# Side-chain replacements in a minibinder for BolA-like protein 3

The target was BolA-like protein 3, from Mollusca.

Target sequence: MTEGEQKIFQVLKKKFPKHTEIQVADISGGCGAMFEVSIEAEEFRGLKTVKQHMLVNQALKEEIAQMHGMRINTKVPS

Starting binder sequence: SREEELERKKDKAMEYVFLSLDEMVARIKRRLGVDVVFVARFDEKNRLHIRVHFKAPPGKREEVRRIVEDKVREIHRRVKRMLQ

Predicted complex (target, then binder):
Amino acid sequence: MTEGEQKIFQVLKKKFPKHTEIQVADISGGCGAMFEVSIEAEEFRGLKTVKQHMLVNQALKEEIAQMHGMRINTKVPS
Amino acid sequence: SREEELERKKDKAMEYVFLSLDEMVARIKRRLGVDVVFVARFDEKNRLHIRVHFKAPPGKREEVRRIVEDKVREIHRRVKRMLQ
């Protein structure tokens, strides 16, 4: 993982302790400008998809200040 | 409190922002086949920042840019009213 990927992963791991899966990928060719985040977490249960995405956005509010774009995928554990 | 009310308004505004941008991203992908990513946040002065990135093939860049610029401007106007 790149430094940017690792930092985002550690923030999400801390903010979503009930996660079951976290994947972070730099989609800017390693430049650290754009990321795709996929997270499966019990914290999402009962929330509309837009609300799940807002939780991820809020968790990463400091990291987002340095980004040009992010794609967010969320899922509730089975 | 006024602080709690502002935070609630910001939450509702961000929901609108995400719904609006998600719809735009889906529309651009459907009509033009171009992938678009974005970030949105409020700064410490409660100003909305939106950044949008895309790579468009020759011939599609200007139309994608126009769609994005129009939507972002619309979002800023609406959010300003939502937070008044």

All structures and changes in binding described here were predicted by computation, and none was measured.

## Trial 1: H53Y

H53Y, in the binder's second strand, made predicted affinity far lower than that of the starting design. Histidine and tyrosine both rested against target M34, so the contacts did not explain the drop, though the larger ring may have fitted poorly. The starting design remained the best design so far.

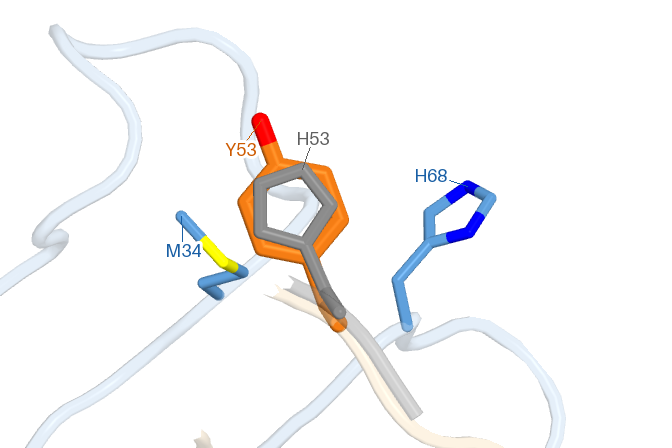
H53Y near target M34 and H68, with the old side chain gray, the new one orange and target residues blue. Throughout, dashed lines are the polar contacts of just the one model drawn; the text goes by what most predictions agree on, which may be fewer bonds.

## Trial 2: A40M

Predicted affinity was about the same with A40M, in the binder's first strand. Both residues hydrogen-bonded to target N57 through their backbone, an interaction that needs no particular side chain. Methionine added no contact and was not kept.

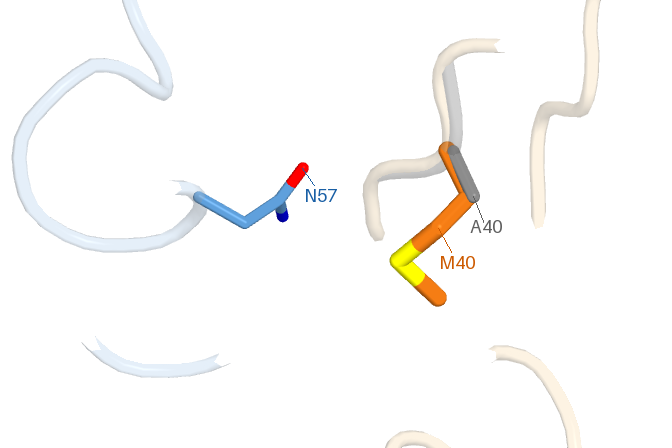
A40M beside target N57.

## Trial 3: E15R

E15R, in the binder's first helix, gave lower predicted affinity. Glutamate had formed a salt bridge with target K51 and lain against V50 and M54. Arginine retained only the M54 contact and brought its positive charge close to target K48, while binder V37 shifted from target M34 to M70. Charge reversal probably exchanged attraction for repulsion, and glutamate stayed.

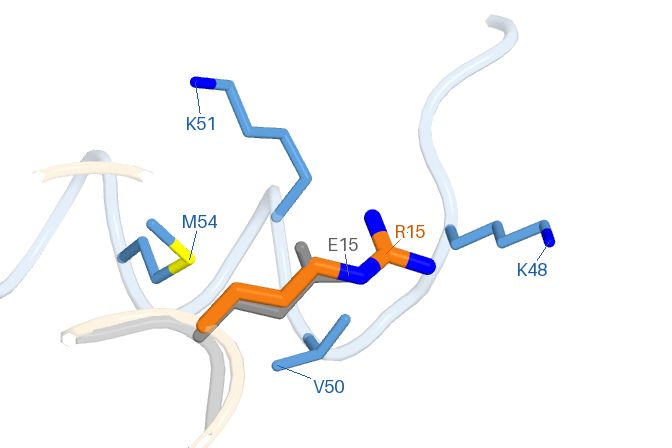
E15R with target K48, V50, K51 and M54.

## Trial 4: E15Q

With E15Q at the same binder position, predicted affinity was again lower. Glutamine touched target K51 and M54 but lost the salt bridge and the V50 contact, while binder V37 gained target M70. Since glutamine is close to glutamate in shape but neutral, the result suggested that the negative charge itself mattered. It was discarded.

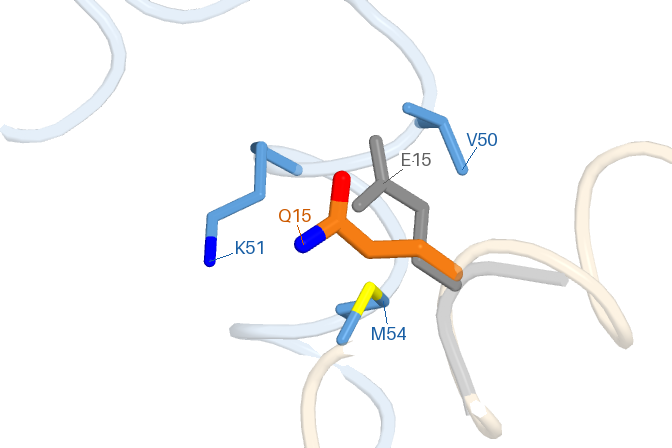
E15Q with target V50, K51 and M54.

## Trial 5: M14I

Predicted affinity was far lower for M14I, in the binder's first helix. Methionine had nestled against target M54, but with isoleucine the complex could not be placed reliably, so its contacts were unknown. A shorter, β-branched side chain may have lacked methionine's reach and flexibility. Methionine was retained.

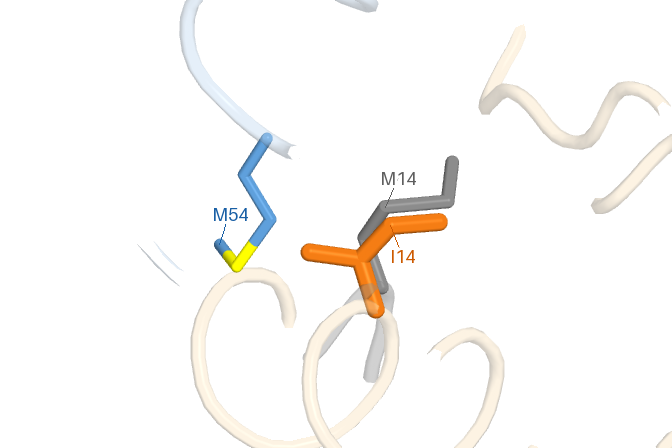
M14I beside target M54.

## Trial 6: R51Y

R51Y, in the binder's second strand, lowered predicted affinity. Arginine had hydrogen-bonded to the backbone of target I64, A65 and M67, where a helix gives way to a loop, and had leaned on H68. Tyrosine merely grazed M67 and H68. Binder E15 also lost target V50, and binder V37 lost target M34. Arginine's guanidinium group can donate to several backbone carbonyls at once, which probably explained its advantage, and it stayed.

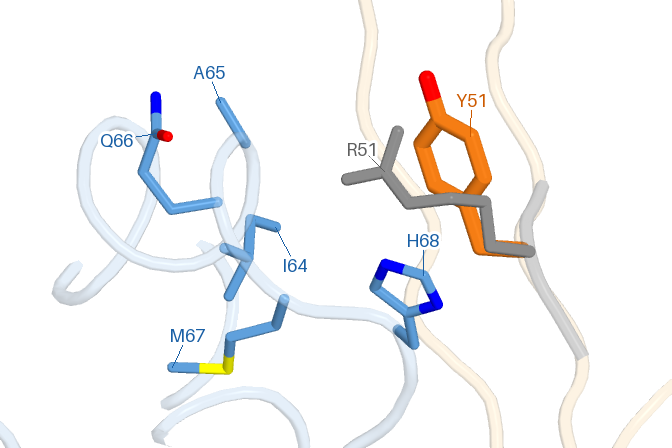
R51Y alongside target I64, A65, Q66, M67 and H68.

## Trial 7: V37I

V37I, in the binder's first strand, gave higher predicted affinity. Valine had touched target M34, G69 and R71, whereas isoleucine lay along G69, M70 and R71. It kept the β-branching that suits strands, and its extra carbon may have improved the fit against the target's strand in this design. The variant became the best design so far.

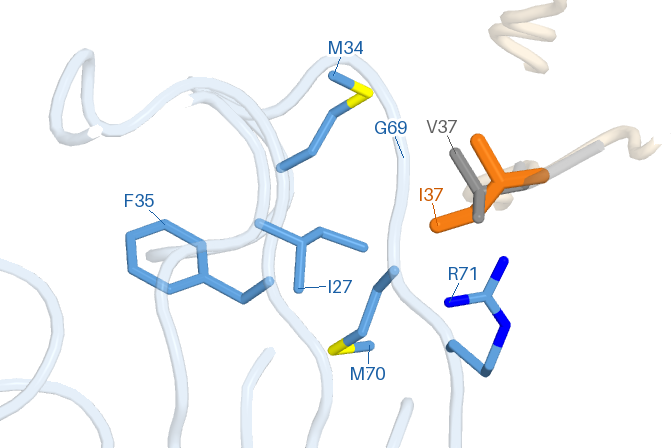
V37I among target I27, M34, F35, G69, M70 and R71.

## Trial 8: R51L

The binder replacement R51L left predicted affinity far lower than in the best design so far. Leucine still touched target H68, but its hydrocarbon side chain could not reproduce arginine's hydrogen bonds to the backbone of A65 and M67. Binder I37 lost target M70, and binder V39 lost target M67, suggesting that arginine also steadied the neighboring strand. Leucine was not adopted.

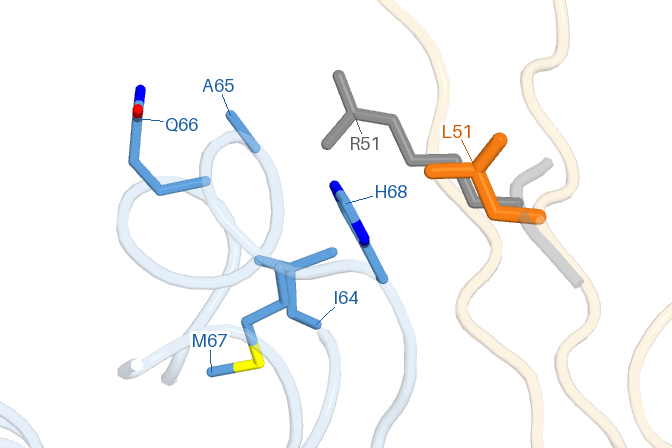
R51L alongside target I64, A65, Q66, M67 and H68.

## Trial 9: K55R

K55R, in a binder loop, left predicted affinity essentially unchanged. Neither side chain made a lasting contact with the target, and both are positively charged, so the interface probably saw little difference. Lysine stayed.

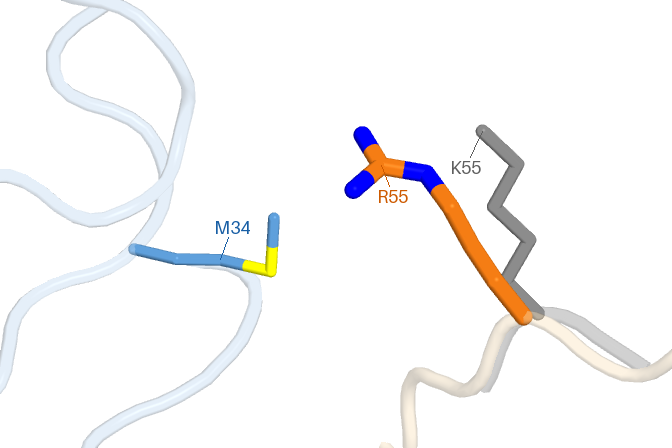
K55R with target M34.

## Trial 10: R51W

Predicted affinity was far lower when the binder carried R51W. No dependable arrangement of the complex emerged, so new contacts could not be read. Tryptophan's rigid rings were probably a poor substitute for the flexible arginine that had reached the backbone of target A65 and M67. Arginine was kept.

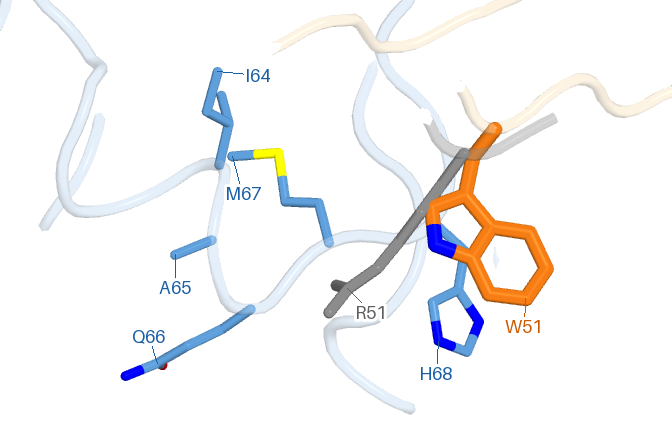
R51W alongside target I64, A65, Q66, M67 and H68.

## Trial 11: K29E

K29E, in the binder's first helix, raised predicted affinity. Neither lysine nor glutamate consistently touched the target. Elsewhere, binder D35 gained a salt bridge with target R71, and binder I37 lost its contact with target M70. The effect was presumably indirect, perhaps through a more negative binder surface or a repositioned D35 loop. K29E joined V37I in the best design so far.

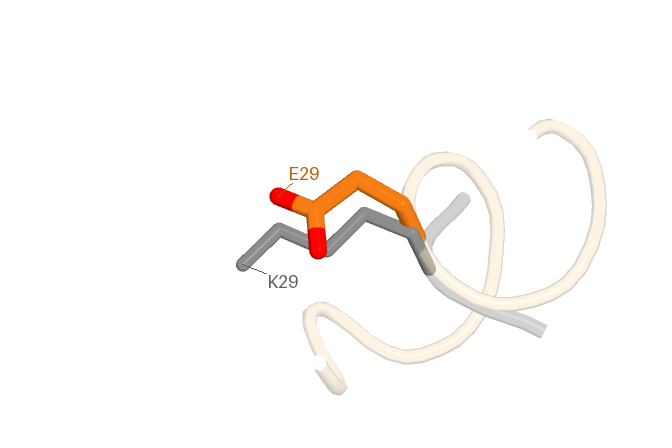
K29E, with no target residue close enough to be drawn.

## Trial 12: L19T

L19T, in the binder's first helix, resulted in lower predicted affinity. Leucine had packed against V50 on a target helix, which threonine only brushed. The shorter, more polar side chain probably covered this hydrophobic spot less well, and it was set aside.

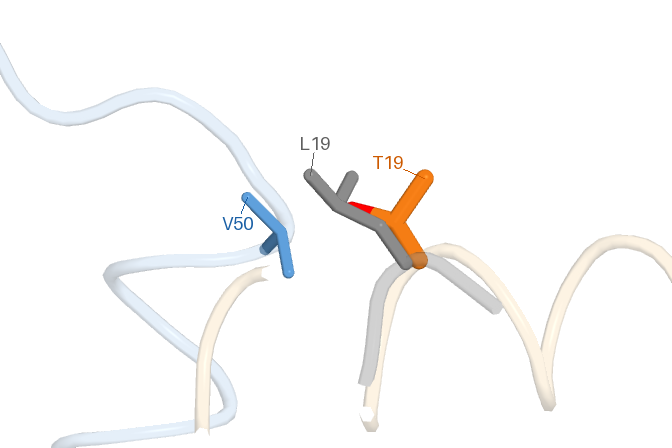
L19T beside target V50.

## Trial 13: H53Q

Predicted affinity was lower with H53Q in the binder's second strand. Glutamine preserved the contact with target M34 and added one with H68, so lost contacts did not account for the outcome. Together with the tyrosine result, this hinted that histidine's compact ring suited the site, and it was retained.

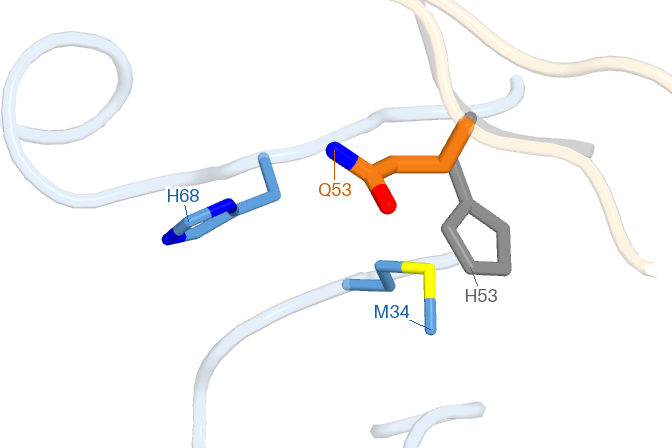
H53Q near target M34 and H68.

## Trial 14: F18I

For F18I, in the binder's first helix, predicted affinity was lower. Phenylalanine had spread over target H53, M54 and N57, whereas isoleucine touched V50 and N57. Binder D11 traded its salt bridge with target K51 for contact with M54 and a hydrogen bond to Q58, and binder E15 gained packing against target K51. These shifts apparently did not make up for losing the broad ring on the target's helix. Phenylalanine stayed.

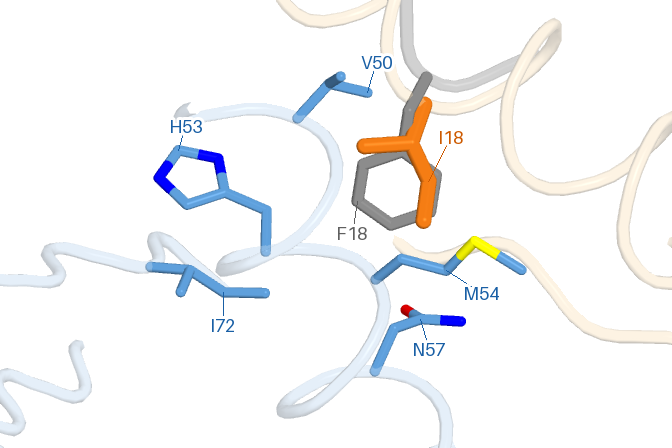
F18I with target V50, H53, M54, N57 and I72.

## Trial 15: R51Y

R51Y, now in a binder carrying K29E/V37I, gave far lower predicted affinity. Tyrosine rested on target H68 but lacked arginine's hydrogen bonds to the backbone of A65 and M67. As with leucine, contact with H68 alone seemed insufficient, and the replacement was dropped.

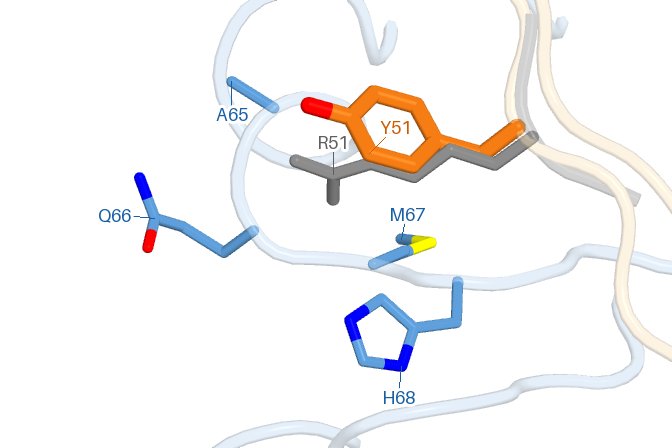
R51Y alongside target A65, Q66, M67 and H68.

## Trial 16: F38W

Predicted affinity was higher with F38W, in the binder's first strand. Both residues made the same backbone-to-backbone hydrogen bond with target M70, and tryptophan added no direct contact. However, binder F18 gained target V50, while binder I37 regained target M70 and lost M34. The larger ring may have adjusted the binder's own packing and thus how it met the target. F38W was carried into the best design so far.

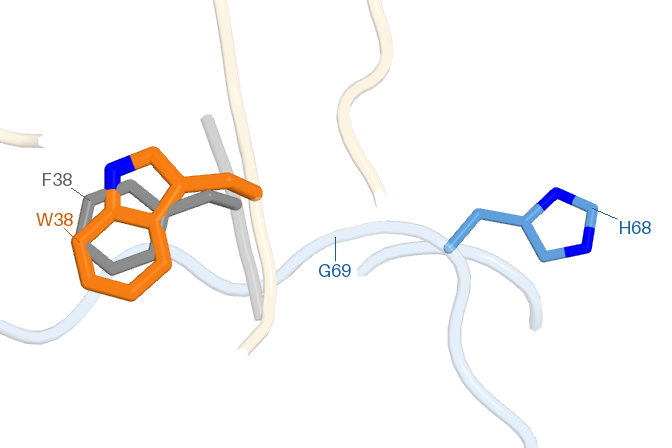
F38W near target H68 and G69.

## Trial 17: F18Y

F18Y, in the binder's first helix, led to far lower predicted affinity. Tyrosine kept phenylalanine's contacts with target V50, H53, M54 and N57 and added a hydrogen bond to N57, so the contacts alone did not explain the loss. Burying a hydroxyl costs its interactions with water and requires room, and those costs may have outweighed the new bond. Phenylalanine was kept.

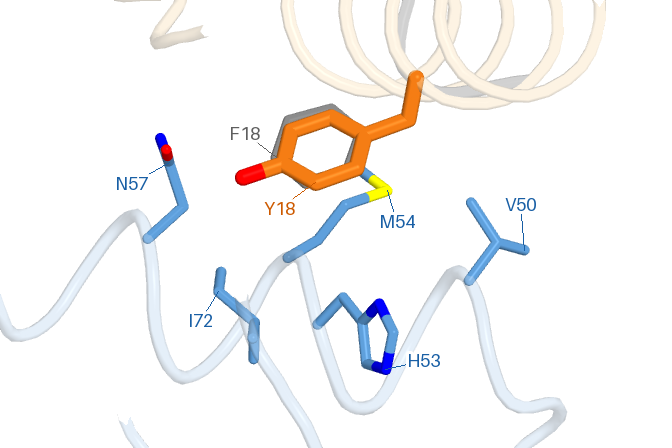
F18Y with target V50, H53, M54, N57 and I72.

## Trial 18: I37V

Reverting the binder's first strand with I37V left predicted affinity about the same. Valine kept target G69 and R71 and exchanged M70 for M34. Isoleucine's earlier advantage therefore seemed to depend on context, as it was no longer evident with K29E/F38W present. The best design so far kept isoleucine.

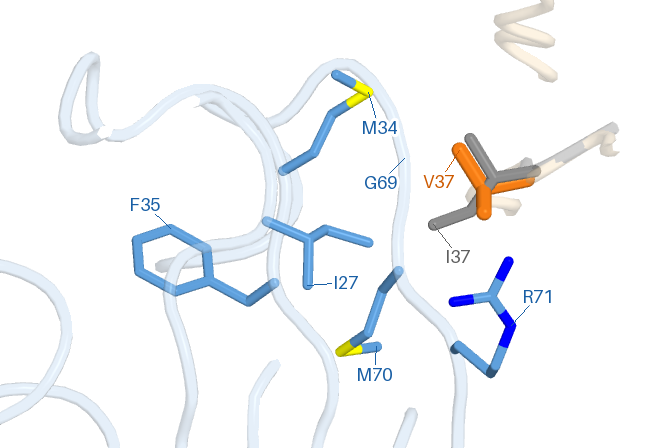
I37V among target I27, M34, F35, G69, M70 and R71.

## The final design

The best design overall carried K29E/V37I/F38W. Its predicted affinity was far higher than that of the starting design, and its interface was modelled with confidence.

Final binder sequence: SREEELERKKDKAMEYVFLSLDEMVARIERRLGVDVIWVARFDEKNRLHIRVHFKAPPGKREEVRRIVEDKVREIHRRVKRMLQ

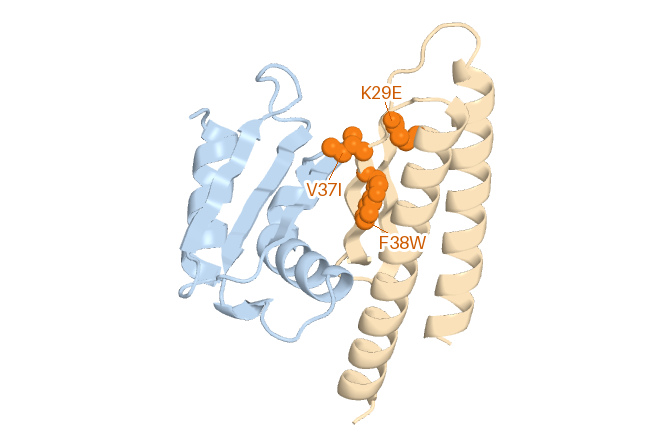
The whole final complex, with the target pale blue, the binder pale orange and the side chains that differ from the start as orange spheres.

## What the predictions favored

Against the target helix bearing V50 and M54, the predictions favored hydrophobic binder side chains: flexible methionine at 14, phenylalanine at 18 and leucine at 19. Acidic binder residues D11 and E15 paired with target K51. The changes to avoid were a neutral or positive residue at 15, isoleucine at 14 or 18, tyrosine at 18 and threonine at 19.

Along the target's strand from G69 to R71, the predictions favored a β-branched hydrophobic residue at binder position 37, with isoleucine and valine ultimately comparable. They preferred tryptophan to phenylalanine at 38, whose backbone bonded to target M70. Binder A40 also bonded through its backbone, to target N57, and gained nothing from becoming methionine. Away from the interface, glutamate was preferred to lysine at binder position 29, accompanied by a salt bridge between binder D35 and target R71. Binder V39 and R41 covered the region around target I64, but were never varied.

In the binder's second strand, the predictions favored histidine over tyrosine or glutamine at 53, beside target M34. Above all, they favored arginine at binder position 51, hydrogen-bonded to the backbone of target A65 and M67, where every aromatic or aliphatic replacement tried gave lower predicted affinity.